# Reshaping a nanobody interface with a MoaD/ThiS family protein

The starting design was a 126-residue nanobody modelled against a MoaD/ThiS family protein from Candidatus Yanofskybacteria. Every structure and outcome here was computed, and none was measured.

Target: METEKPKDRNPSTKELEHTVTIGGKPEKVSLEPGARLSDLLKKFLKTHPGLNLAGHSILLNSRLINHHEGELKENPILVQPSTVTIAPRLSGG

Starting nanobody: QVQLVESGGGLVQAGGSLRLSCAVSGRYAVIVADGWFRQAPGKEREFVAGIDTVDGSTYVADSAKGRFTISRDNAKNSVYLQMDSLKPEDTALYYCAASTWAYPGIPVSPSQYKYWGQGTQVTVSS

Modelled complex:
């Protein structure tokens, strides 16, 4: 049975559930609305100690987000449930 | 670019307290640790306290243990150093610093921190 309880005013602004995929394995990460890509990555790193993203490409909803030495070239607010893919960076550049 | 701005320094008598704040701006970096360092005239910059932004753990140098507490407000992207029981030897220019995923954990060497603030002076009189 599916029930929706939309209230005009409601606490619908609670956490958004995002997905981070590395090595083909998706993992869900929840954040408050208004959080940025960097917040998502920090929370993901908490459960992956030792992971170093410097050698990886980061894609947000299939769009490449460039980064260098821990700085993202873009740091958008995640206003909707988003998918982040972390893939090994190929040589060249 | 990440920018760090310290505030809260000043003149205080021995035994007093101060609370330093560091506002971290620039939303392009993944900061994995924040640290406080200090430098007295003629001395090298030394580690005071650090906080791991990934797991929340903290580390305080022996010279400040039991007197200083570091904390972070993730919503405001701000870092604090509560300094209690201040001594004249705590007089120094205090710097906020931040590291990235290139140096995971809480680094204690200045060379392991990429971003630095301008410093805020703390002067403790006898």
């Amino acid at each position: 049975m599916e029930t929706e309880k939309p209230k005009d005013r409601n606490p619908s602004t609670k956490e958004l559930e995002h997905t981070v995929t590395i090595g083909g394995k998706p993992e869900k990460v929840s954040l408050e609305p208004g959080a940025r890509l960097s917040d998502l990555l920090k929370k993901f790193l908490k459960t992956h100690p030792g992971l170093n993203l410097a050698g990886h490409s980061i894609l947000l909803n299939s769009r490449l987000i460039n980064h260098h030495e821990g700085e993202l070239k873009e740091n958008p607010i995640l206003v909707q449930p988003s998918t982040v893919t972390i893939a090994p960076r190929l040589s060249g550049g | 670019q990440v920018q760090l701005v310290e505030s809260g320094g000043g003149l205080v008598q021995a035994g007093g307290s101060l609370r330093l704040s560091c506002a971290v701006s620039g939303r392009y970096a993944v900061i994995v640790a924040d640290g406080w360092f200090r430098q007295a005239p003629g001395k090298e910059r030394e580690f005071v306290a650090g906080i791991d932004t990934v797991d929340g753990s903290t580390y305080v140098a022996d010279s400040a243990k039991g007197r200083f507490t570091i904390s972070r407000d993730n919503a405001k992207n701000s870092v604090y150093l509560q300094m209690d029981s201040l001594k004249p030897e705590d007089t120094a220019l205090y710097y906020c610093a931040a590291s990235t995923w290139a140096y995971p954990g809480i680094p204690v060497s200045p060379s392991q921190y990429k971003y630095w603030g301008q410093g805020t002076q703390v002067t403790v009189s006898s």

Numbering is sequential along each chain, and residues belong to the nanobody unless labelled as the target's.

CDR1 lay along a target loop, where Y28 and V30 made backbone hydrogen bonds with target L72 and G70. V30 also packed against the target helix at S38, L41 and K42, while V54 in CDR2 met target K46. In CDR3, W101 rested on target L53 and G70, and K114 formed a salt bridge with target E69.

## Contacts across the three CDRs

The first mutant combined R27→V and V54→W. R27 had made a backbone hydrogen bond to target N75, near the like charge of target R36, and V54 had touched target K46. The mutant ranked lower than the start and had no reliable pose. Tryptophan may have crowded the helix, though either substitution could have been responsible.

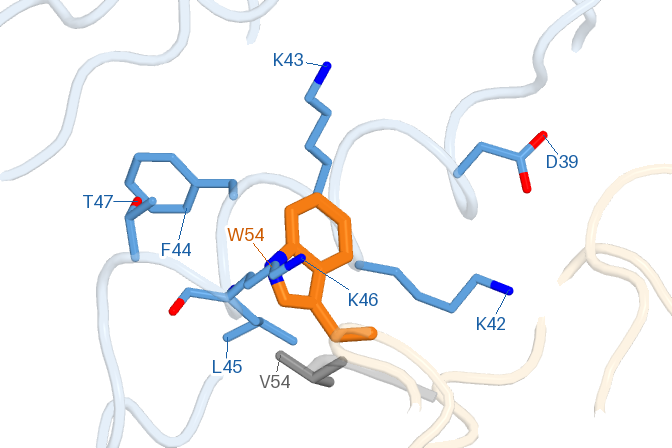
V54→W overlaid on the earlier pose near target K42 and K46, with the old side chain gray, the new one orange and target residues blue. These views use one predicted model apiece and draw its polar contacts as dashes; some don't hold up in repeat predictions, and the text doesn't count them.

Next came I31→V and Y115→F. I31 had grazed target K42, and Y115 target E69 and E71. The prediction was essentially unchanged, so the starting design stayed. Both new residues still only brushed the target, which probably explained the small effect.

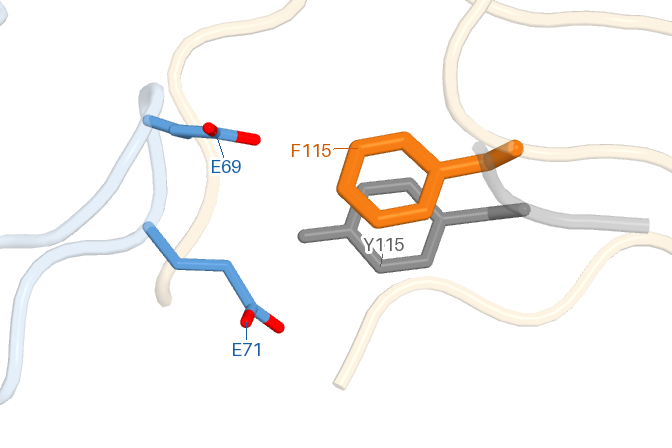
Y115→F beside target E69 and E71.

Y28→D and W101→Y replaced two aromatics, the first packed against target L72, E74 and N75, the second against target L53 and G70. This pair came out behind, with no dependable placement. Aspartate may have been repelled by the acidic target loop, but its effect was not isolated.

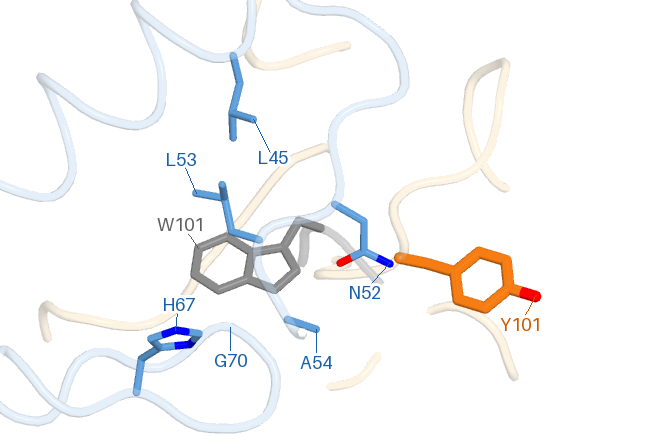
W101→Y overlaid on the earlier pose near target N52, L53 and G70.

V32→M changed a CDR1 residue that had no stable target contact. It was predicted to stabilize the complex and became the best design so far. M32 packed against target K42 and L45, and W101 gained a hydrogen bond to target N52. The longer, flexible side chain probably reached the helix more easily than valine.

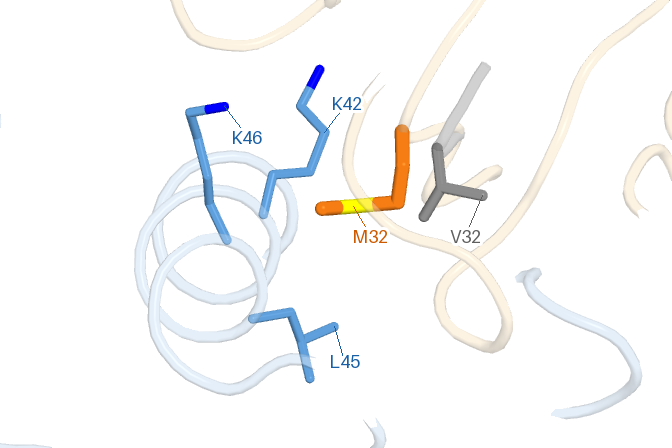
V32→M beside target K42, L45 and K46.

## CDR3 and the loop after the target helix

T100→L and W101→G came together. T100 had only skimmed target G70, whereas W101 had covered target L45, N52, L53, H67 and G70. The mutant ranked higher, and both substitutions were kept. L100 packed against target E69, while G101 made little contact. V30, M32 and A102 gained packing with target L53, K46 and L45 respectively, although R27 lost its hydrogen bond. Removing the large ring may have let the other residues settle closer.

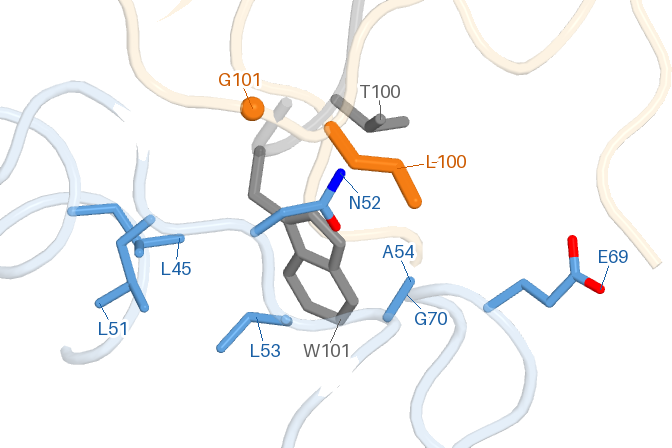
W101→G and T100→L near target N52, L53, E69 and G70.

A102→R was paired with P104→E. A102 had touched target L45 and bonded to the backbone of target G50 and L51, and P104 had rested on target P49. The pair came out far ahead in the prediction and was carried forward. R102 lay against target N52, while E104 had no lasting contact. G101 gained a backbone hydrogen bond with target L53, and target K46 gained a hydrogen bond from Y103 and packing from D55. CDR3 had apparently reseated, whether through the arginine, the loss of the rigid proline, or both.

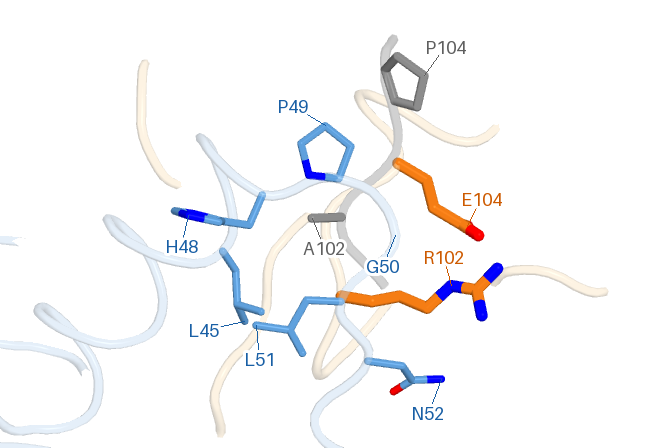
A102→R and P104→E near target L45, P49 and N52.

## CDR1 and the acidic target loop

Y28→D and A29→D altered neighbouring residues. Y28 had bonded to the backbone of target L72 and packed against target E74 and N75, while A29 had grazed target S38, G70 and E71. The mutant ranked far lower, and no convincing pose emerged. Two added negative charges near target E71 and E74 were a plausible cause.

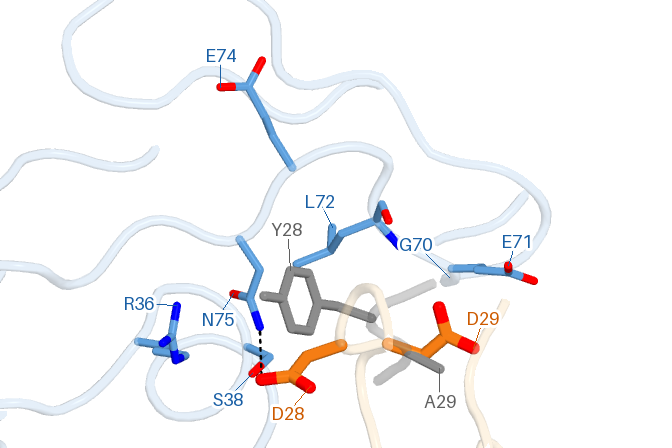
Y28→D and A29→D near target E71, L72, E74 and N75.

In R27→I with R102→M, the first arginine had lacked a steady contact and the second had touched target N52. The prediction placed this mutant far behind. I27 made a backbone hydrogen bond to target N75, but M102 merely brushed target G50. The bonds from G101 to target L53 and from Y103 to target K46 disappeared, suggesting that CDR3 had shifted.

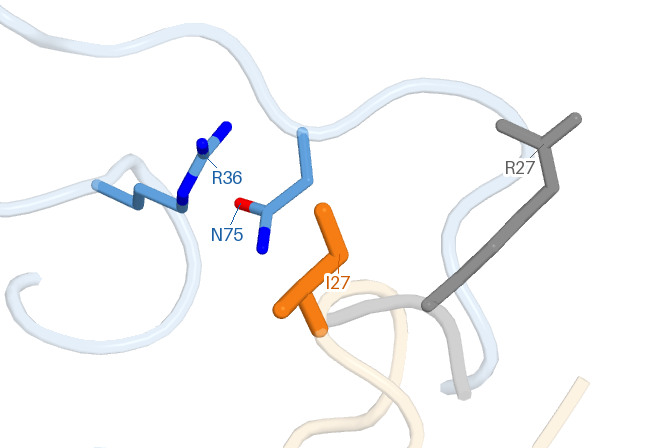
R27→I near target R36 and N75, with the earlier binder overlaid on the new pose.

## Around K46 of the target helix

M32→L, D52→E and Y103→S changed three partners of target K46, which had offered it packing, a salt bridge and a hydrogen bond respectively. Together they were predicted to destabilize the complex greatly. No trustworthy pose remained, so disruption around that lysine was only a likely explanation.

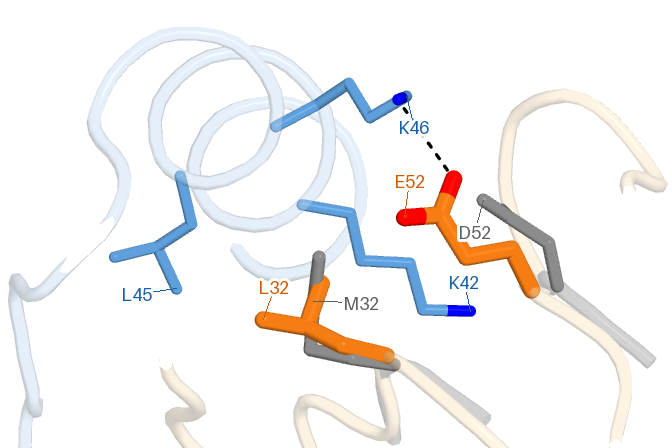
M32→L and D52→E beside target K42, L45 and K46.

Another mutant carried D55→S, L100→N and R102→S. D55 had formed a salt bridge with target K46, L100 had skimmed target E69 to E71, and R102 had touched target N52. It ranked far lower. N100 and S102 found hydrogen bonds to the target backbone, but these apparently could not replace the lost salt bridge and the lost G101 and Y103 bonds.

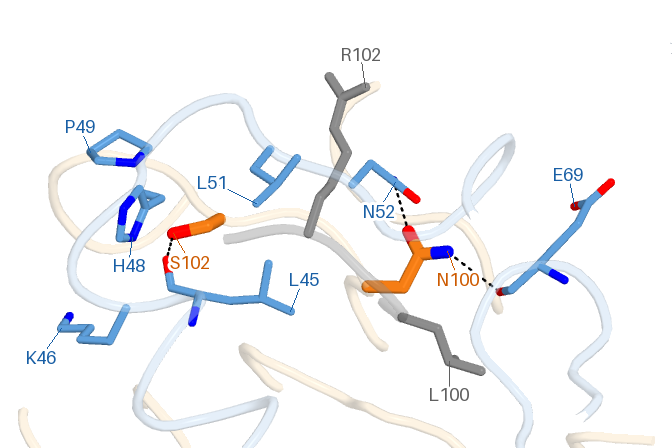
R102→S and L100→N near target L45, N52 and E69.

M32→V and R102→A restored two starting residues. M32 had spanned target K42, L45 and K46, and R102 had met target N52. The reversal came out far behind. Both smaller residues packed against target L45, and A102 bonded to the backbone of target G50 again. G101 and Y103 lost their hydrogen bonds, consistent with R102 supporting the newer CDR3 arrangement.

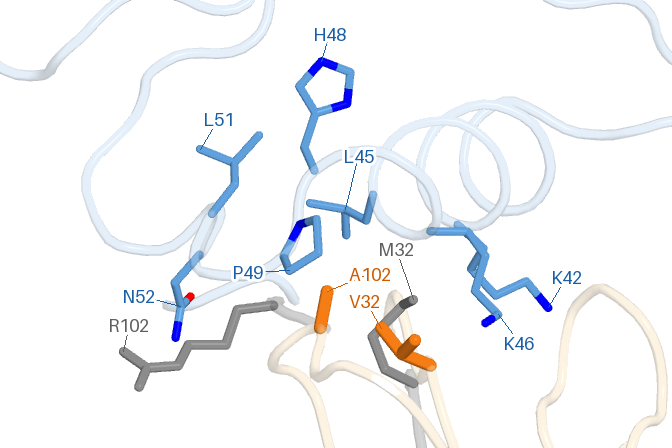
R102→A and M32→V near target K42, L45 and N52.

M32→L, G101→R and R102→S changed those same two positions, plus the glycine bonded to target L53. This mutant also ranked far below the best design so far. L32 still touched the helix, R101 took over target N52, and S102 bonded to the backbone of target K46. However, the bond to target L53 was gone and Y103 left target K46, again suggesting a displaced loop.

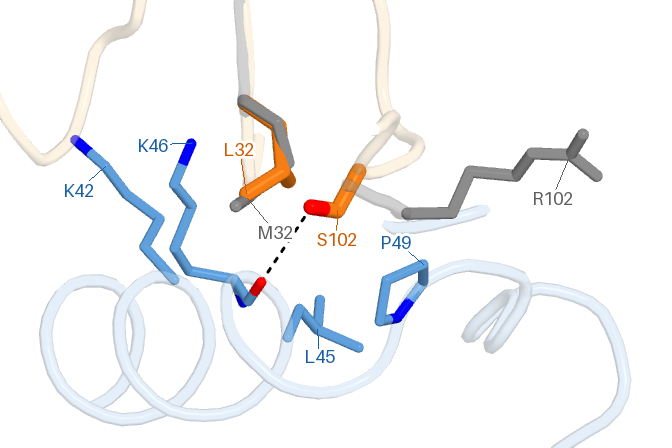
R102→S and M32→L near target K42, L45 and K46, with the earlier binder overlaid on the new pose.

D55→Y and G101→Y replaced a salt-bridge partner of target K46 and the backbone partner of target L53. Strong destabilization was predicted, and the nanobody could not be placed reliably. Lost charge pairing, added bulk or both may have contributed.

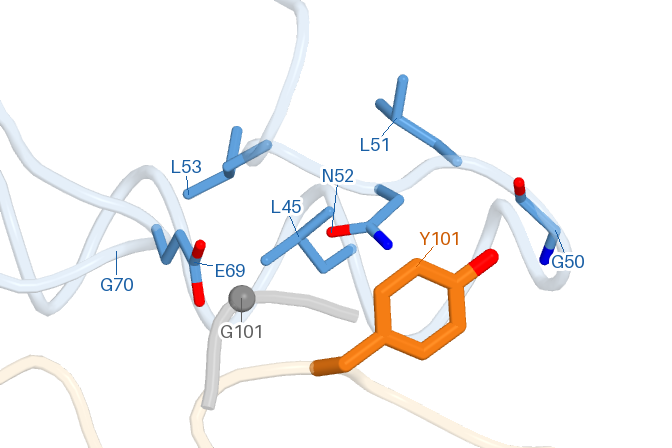
G101→Y overlaid on the earlier pose near target L51, N52 and L53.

## The rim near target E71 and N75

R27→N and Y115→W changed an arginine without a steady contact and a tyrosine by then hydrogen-bonded to target E71. The pair fell far behind in the prediction. N27 packed against target E71, which W115 only grazed. The G101 and Y103 bonds also vanished, a distant effect that the local contacts did not explain.

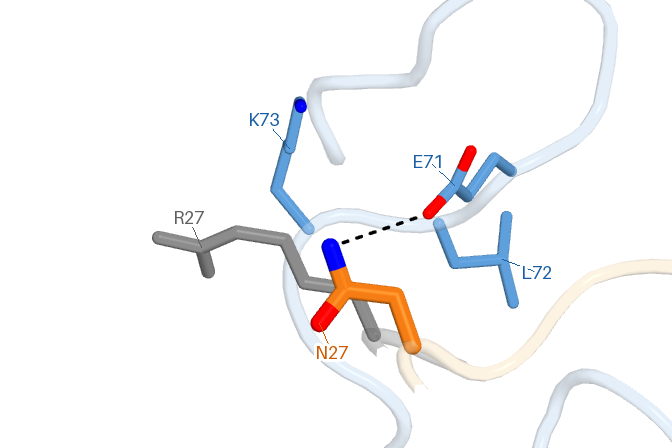
R27→N beside target E71, L72 and K73.

Y28→N, E104→R and Y115→N followed. Y28 had packed against target E74 and N75, E104 had lacked a stable partner, and Y115 had bonded to target E71. The mutant ranked higher and became the best design so far. N28 kept the backbone bond with target L72 and packed against target L72 and N75. R104 found no steady contact, N115 only brushed target E71, and M32 lost its packing with target K46. The contacts did not clearly explain the gain, and no single substitution could be credited.

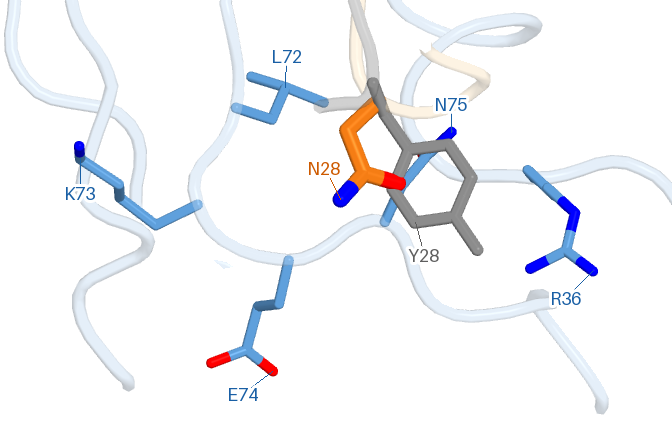
Y28→N beside target L72, E74 and N75.

## CDR3 beside target L53

R27→F, G101→R and Y103→R changed residues hydrogen-bonded to target N75, L53 and K46 respectively. This combination came out far behind, without a credible pose. Arginine may have been too large at 101 or repelled by target K46 at 103.

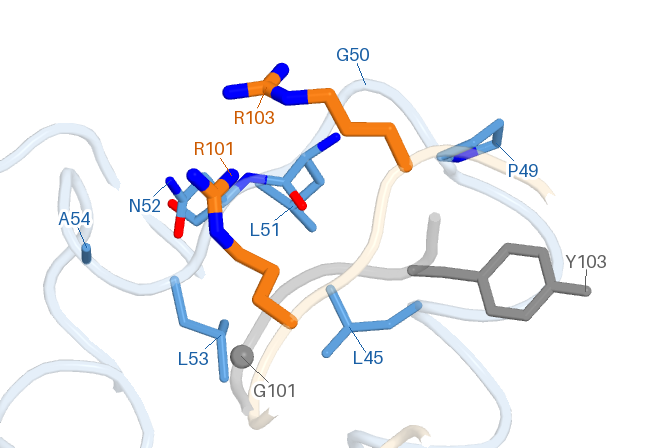
G101→R and Y103→R overlaid on the earlier pose near target P49, N52 and L53.

G101→Y alone replaced the glycine bonded to the backbone of target L53. It ranked far lower and gave no reliable pose. Although earlier designs had accommodated tryptophan here, the reseated loop probably depended on glycine's small size or backbone freedom.

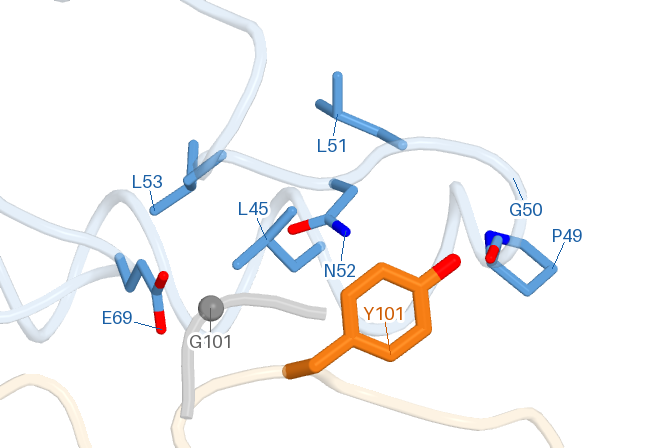
G101→Y overlaid on the earlier pose near target L45, N52 and L53.

## The whole interface

The best design overall carried Y28→N, V32→M, T100→L, W101→G, A102→R, P104→R and Y115→N. It ranked far higher than the start, and its interface was predicted with confidence.

Final nanobody: QVQLVESGGGLVQAGGSLRLSCAVSGRNAVIMADGWFRQAPGKEREFVAGIDTVDGSTYVADSAKGRFTISRDNAKNSVYLQMDSLKPEDTALYYCAASLGRYRGIPVSPSQYKNWGQGTQVTVSS

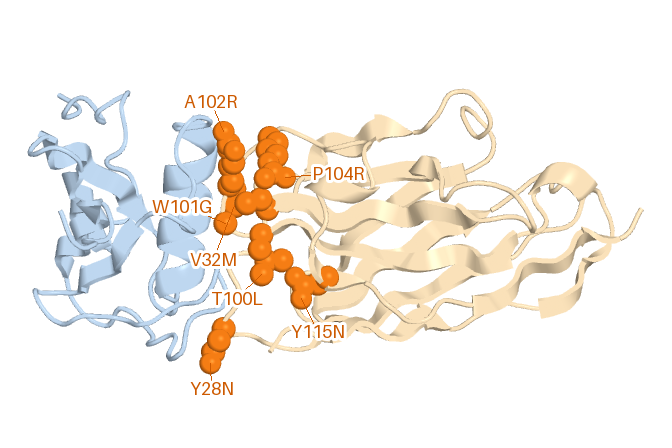
The final complex, with the target pale blue, the nanobody pale orange and side chains that differ from the start as orange spheres.

In CDR1, the predictions favored backbone hydrogen bonds from positions 28 and 30 to target L72 and G70, with hydrophobic V30 and M32 against the helix. Methionine at 32 was the only gain traced to a single substitution. Around target K46, they favored acidic D52 and D55 together with the ring and hydroxyl of Y103. In CDR3, they favored glycine at 101 bonded to target L53 and arginine at 102 against target N52, while K114 paired with target E69. Position 104 accepted either charge.

The predictions disfavored tyrosine at 101 most directly, and probably other bulky residues there. On the weaker evidence of combined substitutions, they also disfavored aspartate at 28 or 29 beside the acidic target loop, replacing R27 or R102, and stripping target K46 of its partners.